Scientist: The target is an HTH MarR-type domain-containing protein, and its helical surface mixes greasy side chains with charged ones. How does a nanobody cover the first kind while finding partners for the second?

The target sequence is: MTEDELFARRPLGMRMAMVVRQWRAIIDSAITDTGLTQSSWTVLMQLHQLGDNVSVSELAEVQGIELPPLMRTLSLLEKQGYLVRSTSPYDKRIRLLTLTAEGRAILEKLSCVIETYQERVTQTIPEADLATFSATLNQIACRLRNIREEDNKI

The starting nanobody, numbered sequentially rather than by an antibody scheme, is: DVQLVESGGGLVQPGGSLRLSCAYSGSVPSIYAMDWYRQAPGKERELVAGIALKLKYYADSTNYADSVKGRFTISRDSAKNTVYLQMNSLKPEDTAVYYCNAQRGLFEYGLNYWGQGTQVTVSS

Backbone model:
Amino acid sequence: MTEDELFARRPLGMRMAMVVRQWRAIIDSAITDTGLTQSSWTVLMQLHQLGDNVSVSELAEVQGIELPPLMRTLSLLEKQGYLVRSTSPYDKRIRLLTLTAEGRAILEKLSCVIETYQERVTQTIPEADLATFSATLNQIACRLRNIREEDNKI
Amino acid sequence: DVQLVESGGGLVQPGGSLRLSCAYSGSVPSIYAMDWYRQAPGKERELVAGIALKLKYYADSTNYADSVKGRFTISRDSAKNTVYLQMNSLKPEDTAVYYCNAQRGLFEYGLNYWGQGTQVTVSS
Repeated sequence: MTEDELFARRPLGMRMAMVVRQWRAIIDSAITDTGLTQSSWTVLMQLHQLGDNVSVSELAEVQGIELPPLMRTLSLLEKQGYLVRSTSPYDKRIRLLTLTAEGRAILEKLSCVIETYQERVTQTIPEADLATFSATLNQIACRLRNIREEDNKI
Repeated sequence: DVQLVESGGGLVQPGGSLRLSCAYSGSVPSIYAMDWYRQAPGKERELVAGIALKLKYYADSTNYADSVKGRFTISRDSAKNTVYLQMNSLKPEDTAVYYCNAQRGLFEYGLNYWGQGTQVTVSS
């Protein structure tokens, strides 16, 4: 039995999780030469979203993660020159974070890699099939959101 | 990086029209949606109109806030890298700063880019 035949037998939820993991693994392999991990570019994306002079506490709260792993990631990104830490002029205990020009540039490079792989993943699939898949994904997402809202009423 | 420049705001009488423009530049290929938001004094920023940009596997689509349906039209000119908001039958309650927003996809995350805004004032 081929790998494709074994994959097709699996339940829908399992196949969706496997596809996402495989796609992430390809992206991680393609960016290995940057030295960045998913935790690193997640921090870069969050800093881009939040803007300049974000406190470490704000970033930890938004990401919903504990300080020790975040501090390790921030130290690596600072050493690589992708962000700077500064001291708040109002409270020297508060550290503020700002993306550097190099941090913005590496985020652009990551964006290009991701776009390239989306094209490569879909290039042999008929547009009609992708449109149907997209519509079905929207329906699944809508149903999941509704279930979450129903369960939160209890 | 993506840069957004809004223009076309101004003062107009009730019932009048304006066309807002948002020129975008920089890393354009990964932009999957562009939206117009507005913020009136003392209110939260609200979505006015959005356009999902044409991707290989689905067509562009538009959406509108209920308060502007039938009066506002979002469109794009991909040759000029510009999104437009045609605003007709303007009302005093449309008075706000209008912001352009662009969204880029980075696998499971999106990046948001904002313009500086353009003032629209509807008053007699």

Colleague: We can only judge that from predictions. Every structure and outcome here is computed, with no laboratory measurement behind it.

Scientist: The first trial is Leu106Tyr+Phe107Leu, in the binder's CDR3. Leu106 rests on the target's Trp41, Met45, Ser111 and Ile114, and Phe107 on its Val20, Trp23, Arg24 and Ile27. Does this impair binding?

Colleague: Yes, predicted binding is impaired, and no reliable pose emerges. Tyrosine may crowd one spot, or leucine underfill the other.

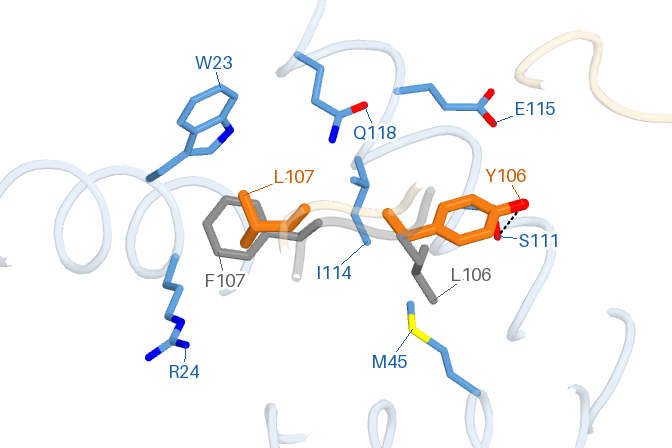
Leu106Tyr+Phe107Leu near the target's Trp23, Met45 and Ile114, with old side chains gray, new ones orange and target residues blue. Here and below, any dashes link polar atoms that lie close in one sampled model; some don't hold up in repeat predictions, and the text doesn't count them.

Scientist: The binder's Leu111, also in CDR3, lies against the target's Met45 and His48. What is the expected affinity change for Leu111Pro?

Colleague: A predicted decrease, with the docking uncertain. Proline shortens the side chain's reach and restricts the backbone, and either could unsettle the loop.

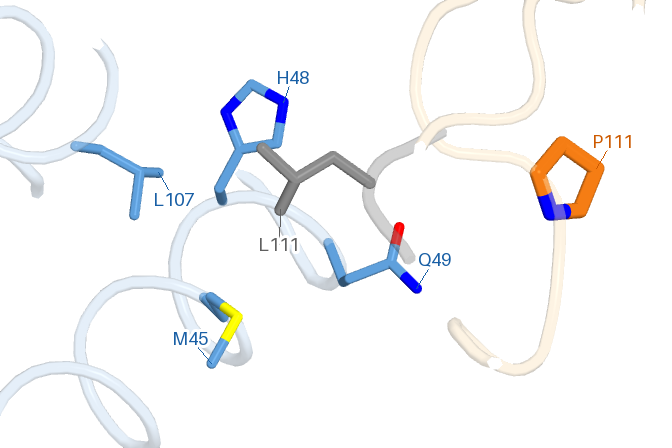
Leu111Pro, overlaid on the earlier pose, near the target's Met45 and His48.

Scientist: Does Leu106Tyr+Phe107Tyr, at the binder's contacts with the target's Met45 and Trp23, make it less effective?

Colleague: Yes, less effective in the prediction, with no dependable pose. Position 107 keeps its ring, but both mutations bring hydroxyls to largely nonpolar surfaces, which may be costly.

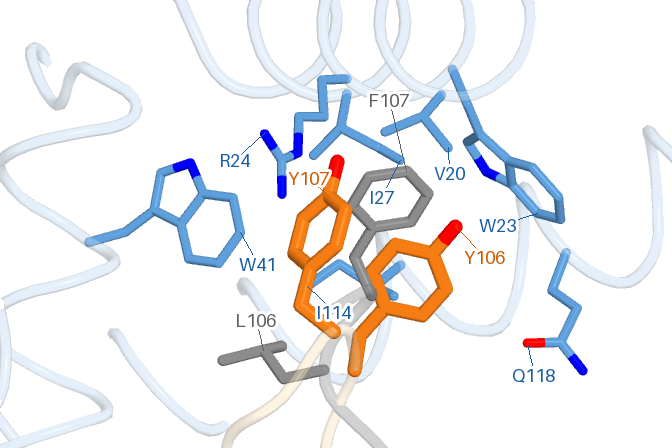
Leu106Tyr+Phe107Tyr near the target's Trp23, Ile27 and Trp41.

Scientist: Ser30, in the binder's CDR1, hydrogen-bonds to the target's Glu115. Does Ser30Gln+Phe107Asn, which also replaces the ring beside the target's Trp23, impair binding?

Colleague: Yes, modelled binding suffers and the placement is unclear. A small amide is probably a poor substitute for that ring, though the longer glutamine could contribute.

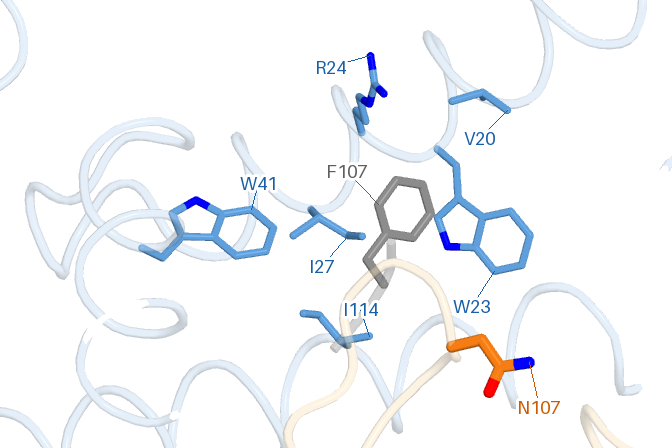
Phe107Asn, overlaid on the earlier pose, near the target's Val20, Trp23 and Ile27.

Scientist: What affinity change is expected for Phe107Ile alone, on that patch around the target's Trp23?

Colleague: A computed decrease, again without a trustworthy pose. Isoleucine is hydrophobic too, so the patch seems to need phenylalanine's size or flat shape as well.

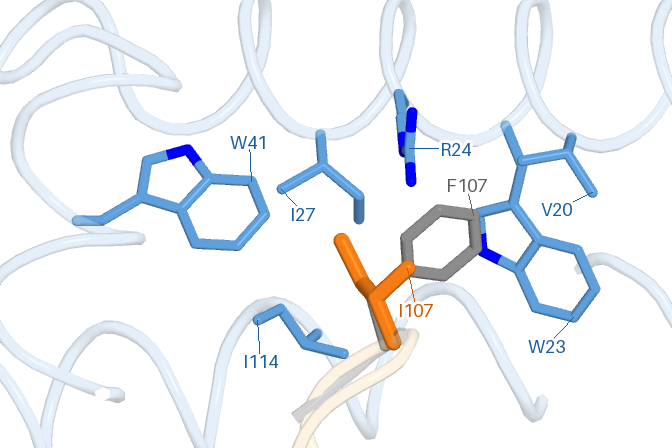
Phe107Ile near the target's Val20, Trp23 and Arg24.

Scientist: Leu106Phe+Phe107Gln puts a ring at the binder position touching the target's Met45 and an amide at the one touching its Trp23. Is the binder less effective?

Colleague: Yes, it is predicted to be, and no convincing complex forms. A ring next door apparently cannot compensate for losing Phe107, and may itself be too bulky.

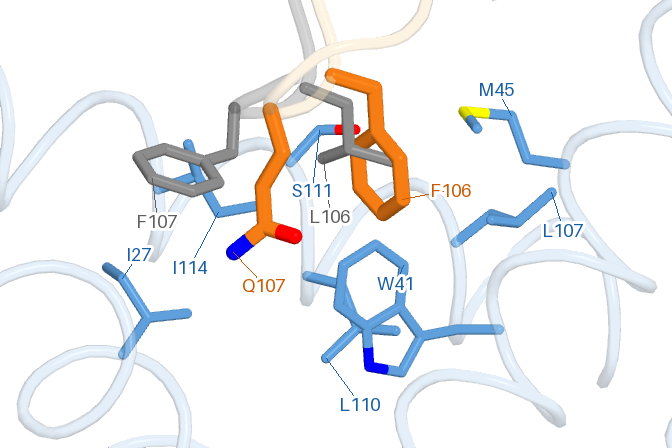
Leu106Phe+Phe107Gln near the target's Ile27, Trp41 and Met45.

Scientist: Asn112, in the binder's CDR3, only grazes the target's His48 and Gln49. Does Asn112Ile impair binding?

Colleague: No, it improves predicted binding and gives the best design so far. The backbone of Ile112 hydrogen-bonds to the target's Gln49, and those of the binder's Gly105 and Phe107 to its Gln118. Since these are backbone bonds, the branched side chain may help by shaping the loop.

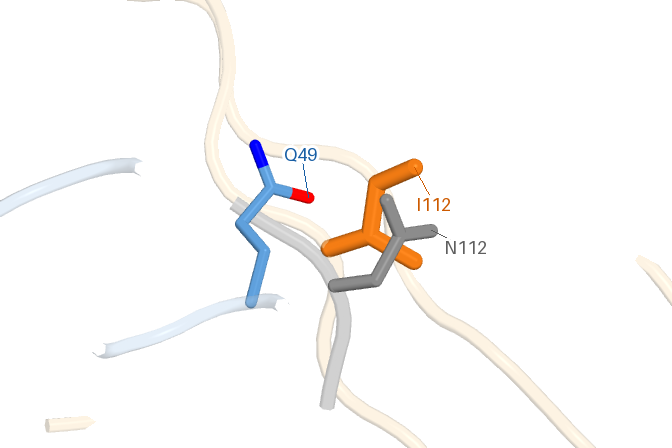
Asn112Ile beside the target's Gln49.

Scientist: With Ile112 kept, the binder's Leu106 touches the target's Ser111, Ile114 and Glu115. The binder's Tyr109 hydrogen-bonds to the target's Gln38 and leans on its Trp41 and Met45. What is expected for Leu106Gly+Tyr109Phe?

Colleague: A large increase in predicted affinity, making this the best design so far. Gly106 hardly touches the target, while Phe109 nestles among the target's Trp41, Met45, Leu107, Leu110, Ser111 and Ile114. Removing the leucine may make room, and dropping the hydroxyl may ease burial, but neither is tried alone. The binder's Lys56 also gains a salt bridge to the target's Glu119, while the backbone bonds from Gly105 and from Ile112 to the two target glutamines disappear.

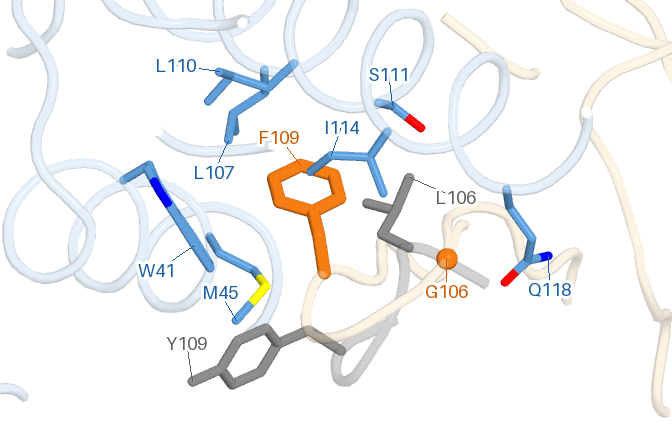
Leu106Gly+Tyr109Phe among the target's Trp41, Met45, Leu110 and Ile114.

Scientist: Both are carried forward, then. The binder's Met34, in CDR1, has no lasting target contact. Does Met34Val make it less effective?

Colleague: No, it is predicted to be about equally effective. Valine makes no steady contact either, which probably explains it, and Met34 stays.

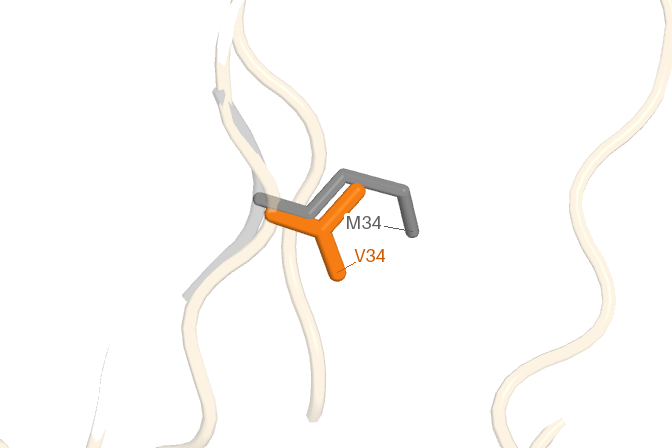
Met34Val, with no target residue near enough to show.

Scientist: In CDR2, the binder's Lys56 pairs with the target's Glu119 and lies against its Glu127. Does Lys56Gln impair binding?

Colleague: Yes, predicted binding weakens. Gln56 finds no steady partner, and the binder's Tyr57 loses its hydrogen bond to Glu119. A few contacts appear elsewhere, but this acidic stretch seems to favor a positive charge.

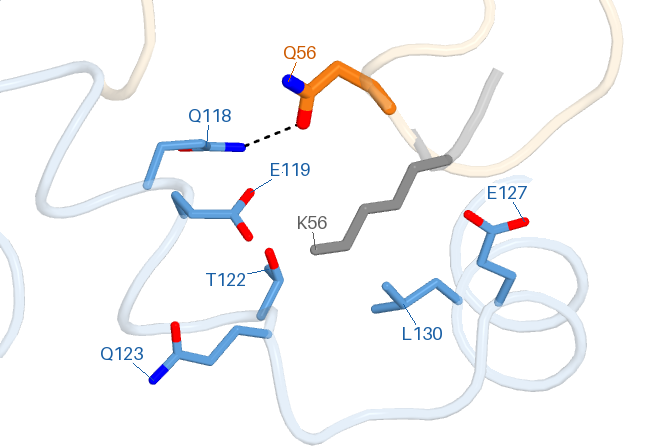
Lys56Gln near the target's Glu119 and Glu127.

Scientist: The binder's Ala33, in CDR1, makes no regular contact with the target. What affinity change is expected for Ala33Leu?

Colleague: None to speak of in the prediction, so Ala33 stays. Leucine also remains out of contact, and although the binder's Tyr57 loses its bond to the target's Glu119, that bond seems to matter little.

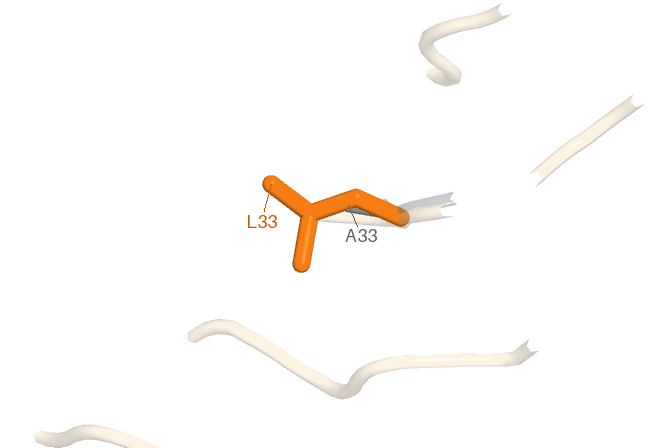
Ala33Leu, with no target residue within drawing range.

Scientist: The binder's Glu108, in CDR3, forms a salt bridge with the target's Arg24 and a hydrogen bond with its Gln38. The backbone of the binder's Ile112 bonds to the target's His48. Does Glu108Gly+Ile112Leu make it less effective?

Colleague: Yes, far less effective by prediction, with no reliable pose. Glycine removes the charge and loosens the loop, which looks more disruptive than exchanging isoleucine for its isomer, though the effects aren't separated.

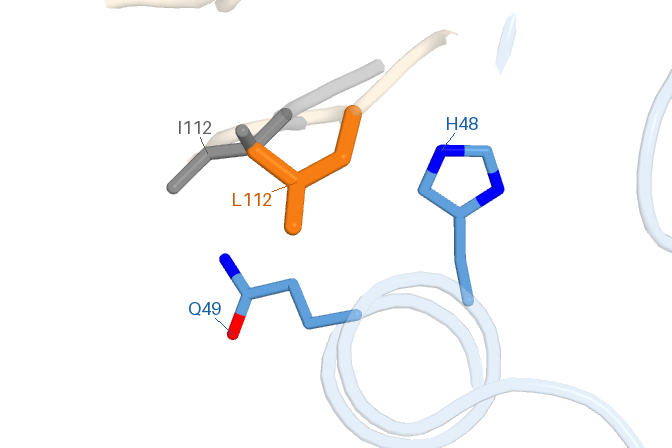
Ile112Leu near the target's His48 and Gln49.

Scientist: Arg104, in the binder's CDR3, forms salt bridges with the target's Glu108 and Glu115 and a hydrogen bond with its Ser111. Does Arg104Gly impair binding?

Colleague: Yes, predicted binding falls sharply and the docking becomes uncertain. This single mutation suggests that the arginine is an anchor, its long, charged side chain linking acids two helical turns apart.

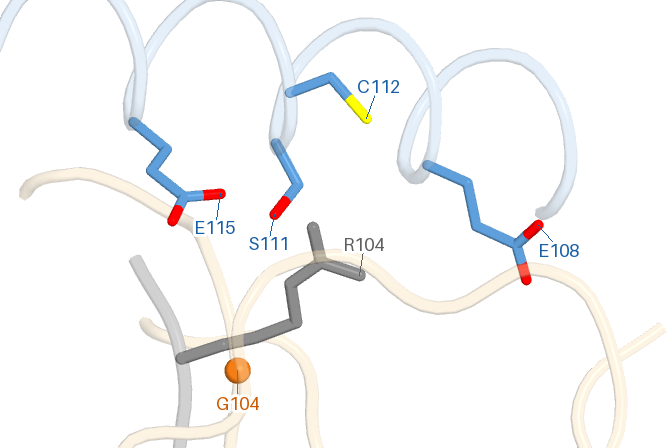
Arg104Gly near the target's Glu108, Ser111 and Glu115.

Scientist: What is expected for Arg104Phe+Phe109Trp, changing that arginine and the binder's ring in the pocket by the target's Trp41 and Met45?

Colleague: A large predicted decrease, with no dependable pose. Phenylalanine cannot pair with the acids, which could be explanation enough. Tryptophan may overfill the pocket, but this trial cannot establish that.

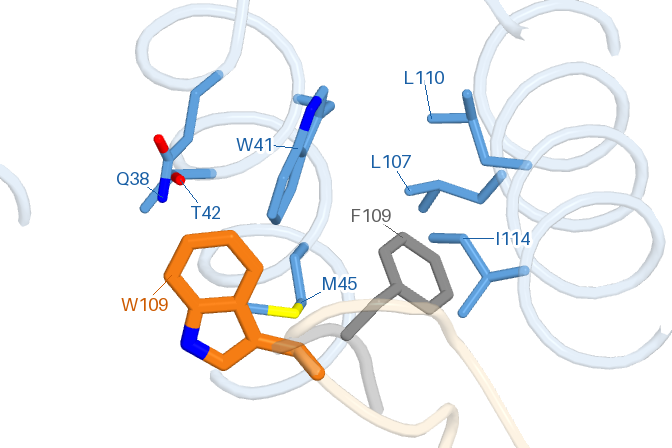
Phe109Trp, overlaid on the earlier pose, near the target's Trp41, Met45 and Leu110.

Scientist: The binder's Phe107 now rests on the target's Val20, Trp23 and Arg24, and its backbone bonds to the target's Gln118. Does Arg104Thr+Phe107Leu, which also replaces the acid-bridging arginine, make the binder less effective?

Colleague: Yes, much less effective as modelled, and the pose is unresolved. Threonine is short and neutral, and leucine lacks the ring, so two anchors are probably weakened together.

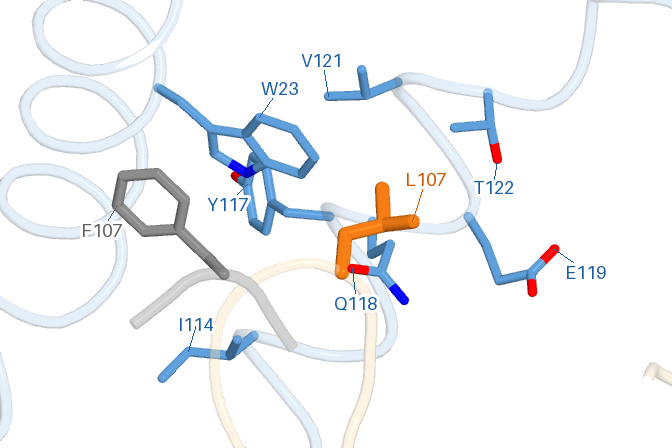
Phe107Leu, overlaid on the earlier pose, near the target's Trp23, Ile114 and Gln118.

Scientist: The binder's Tyr32, in CDR1, has no steady target contact, and its Gly110, in CDR3, just brushes the target's Met45 and Gln49. Does Tyr32Leu+Gly110Ser impair binding?

Colleague: No, predicted binding improves, giving the best design so far. Leu32 stays out of contact, while the backbones of Ser110 and Ile112 both bond to the target's Gln49. Serine may steady the loop, though an indirect effect of Leu32 remains possible.

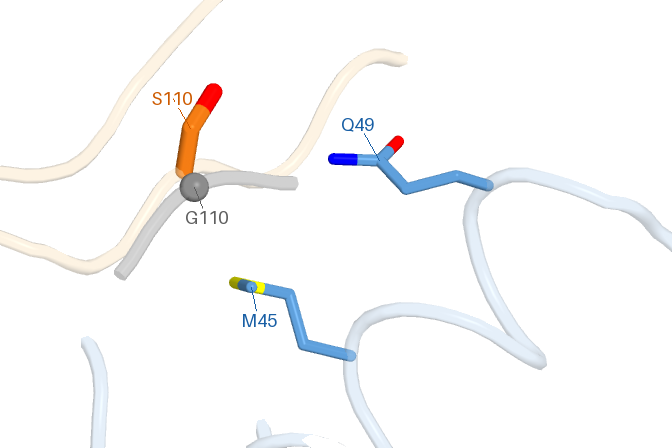
Gly110Ser near the target's Met45 and Gln49.

Scientist: With those kept, the binder's Glu108 still pairs with the target's Arg24, and its Ile112 touches the target's Gln49, with backbone bonds to that residue and His48. What is expected for Glu108Gly+Ile112Leu on this background?

Colleague: A large decrease in predicted affinity. Leu112 keeps isoleucine's contacts, whereas Gly108 loses the salt bridge and only skims the target's Trp41. The binder's Gly105 also loses a backbone bond to the target's Glu115. The missing glutamate is the likelier cause, though it is never removed alone.

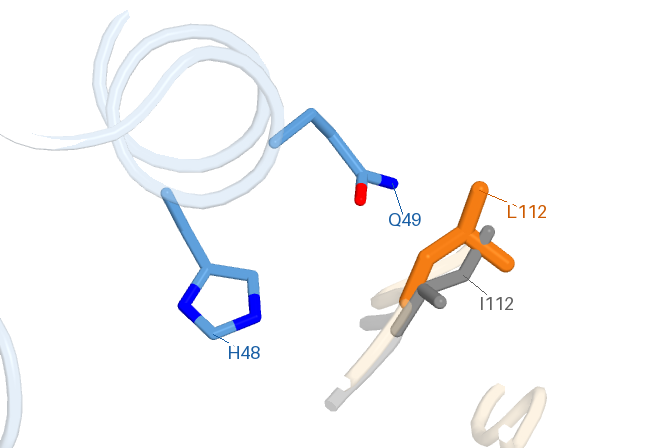
Ile112Leu beside the target's His48 and Gln49.

Scientist: Which design is best overall?

Colleague: The one carrying Tyr32Leu+Leu106Gly+Tyr109Phe+Gly110Ser+Asn112Ile. It is predicted to bind far better than the start, with a confidently modelled interface.

Its sequence is: DVQLVESGGGLVQPGGSLRLSCAYSGSVPSILAMDWYRQAPGKERELVAGIALKLKYYADSTNYADSVKGRFTISRDSAKNTVYLQMNSLKPEDTAVYYCNAQRGGFEFSLIYWGQGTQVTVSS

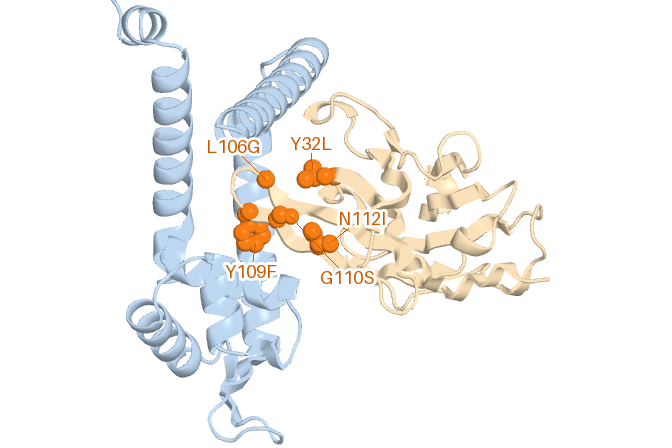
The whole final complex, with the target pale blue, the binder pale orange and side chains that differ from the start as orange spheres.

Scientist: So what does this target want from a binder?

Colleague: The predictions favor two phenylalanines in CDR3: Phe107 against the target's Val20, Trp23 and Arg24, and Phe109, accompanied by Gly106, in the pocket around its Trp41, Met45 and Ile114. They favor complementary charges around these rings, with the binder's Arg104 facing the target's Glu108 and Glu115, its Lys56 facing Glu119, and probably its Glu108 facing Arg24. The binder's Ser110, Leu111 and Ile112 suit the edge by the target's His48 and Gln49, offering backbone hydrogen bonds and nonpolar contact.

The modelling argues against removing those charges, replacing Phe107 or putting proline at binder position 111. Large rings at binder position 106 are doubtful, though tried only alongside changes to Phe107, and the substitutions at 33 and 34 offer no predicted gain.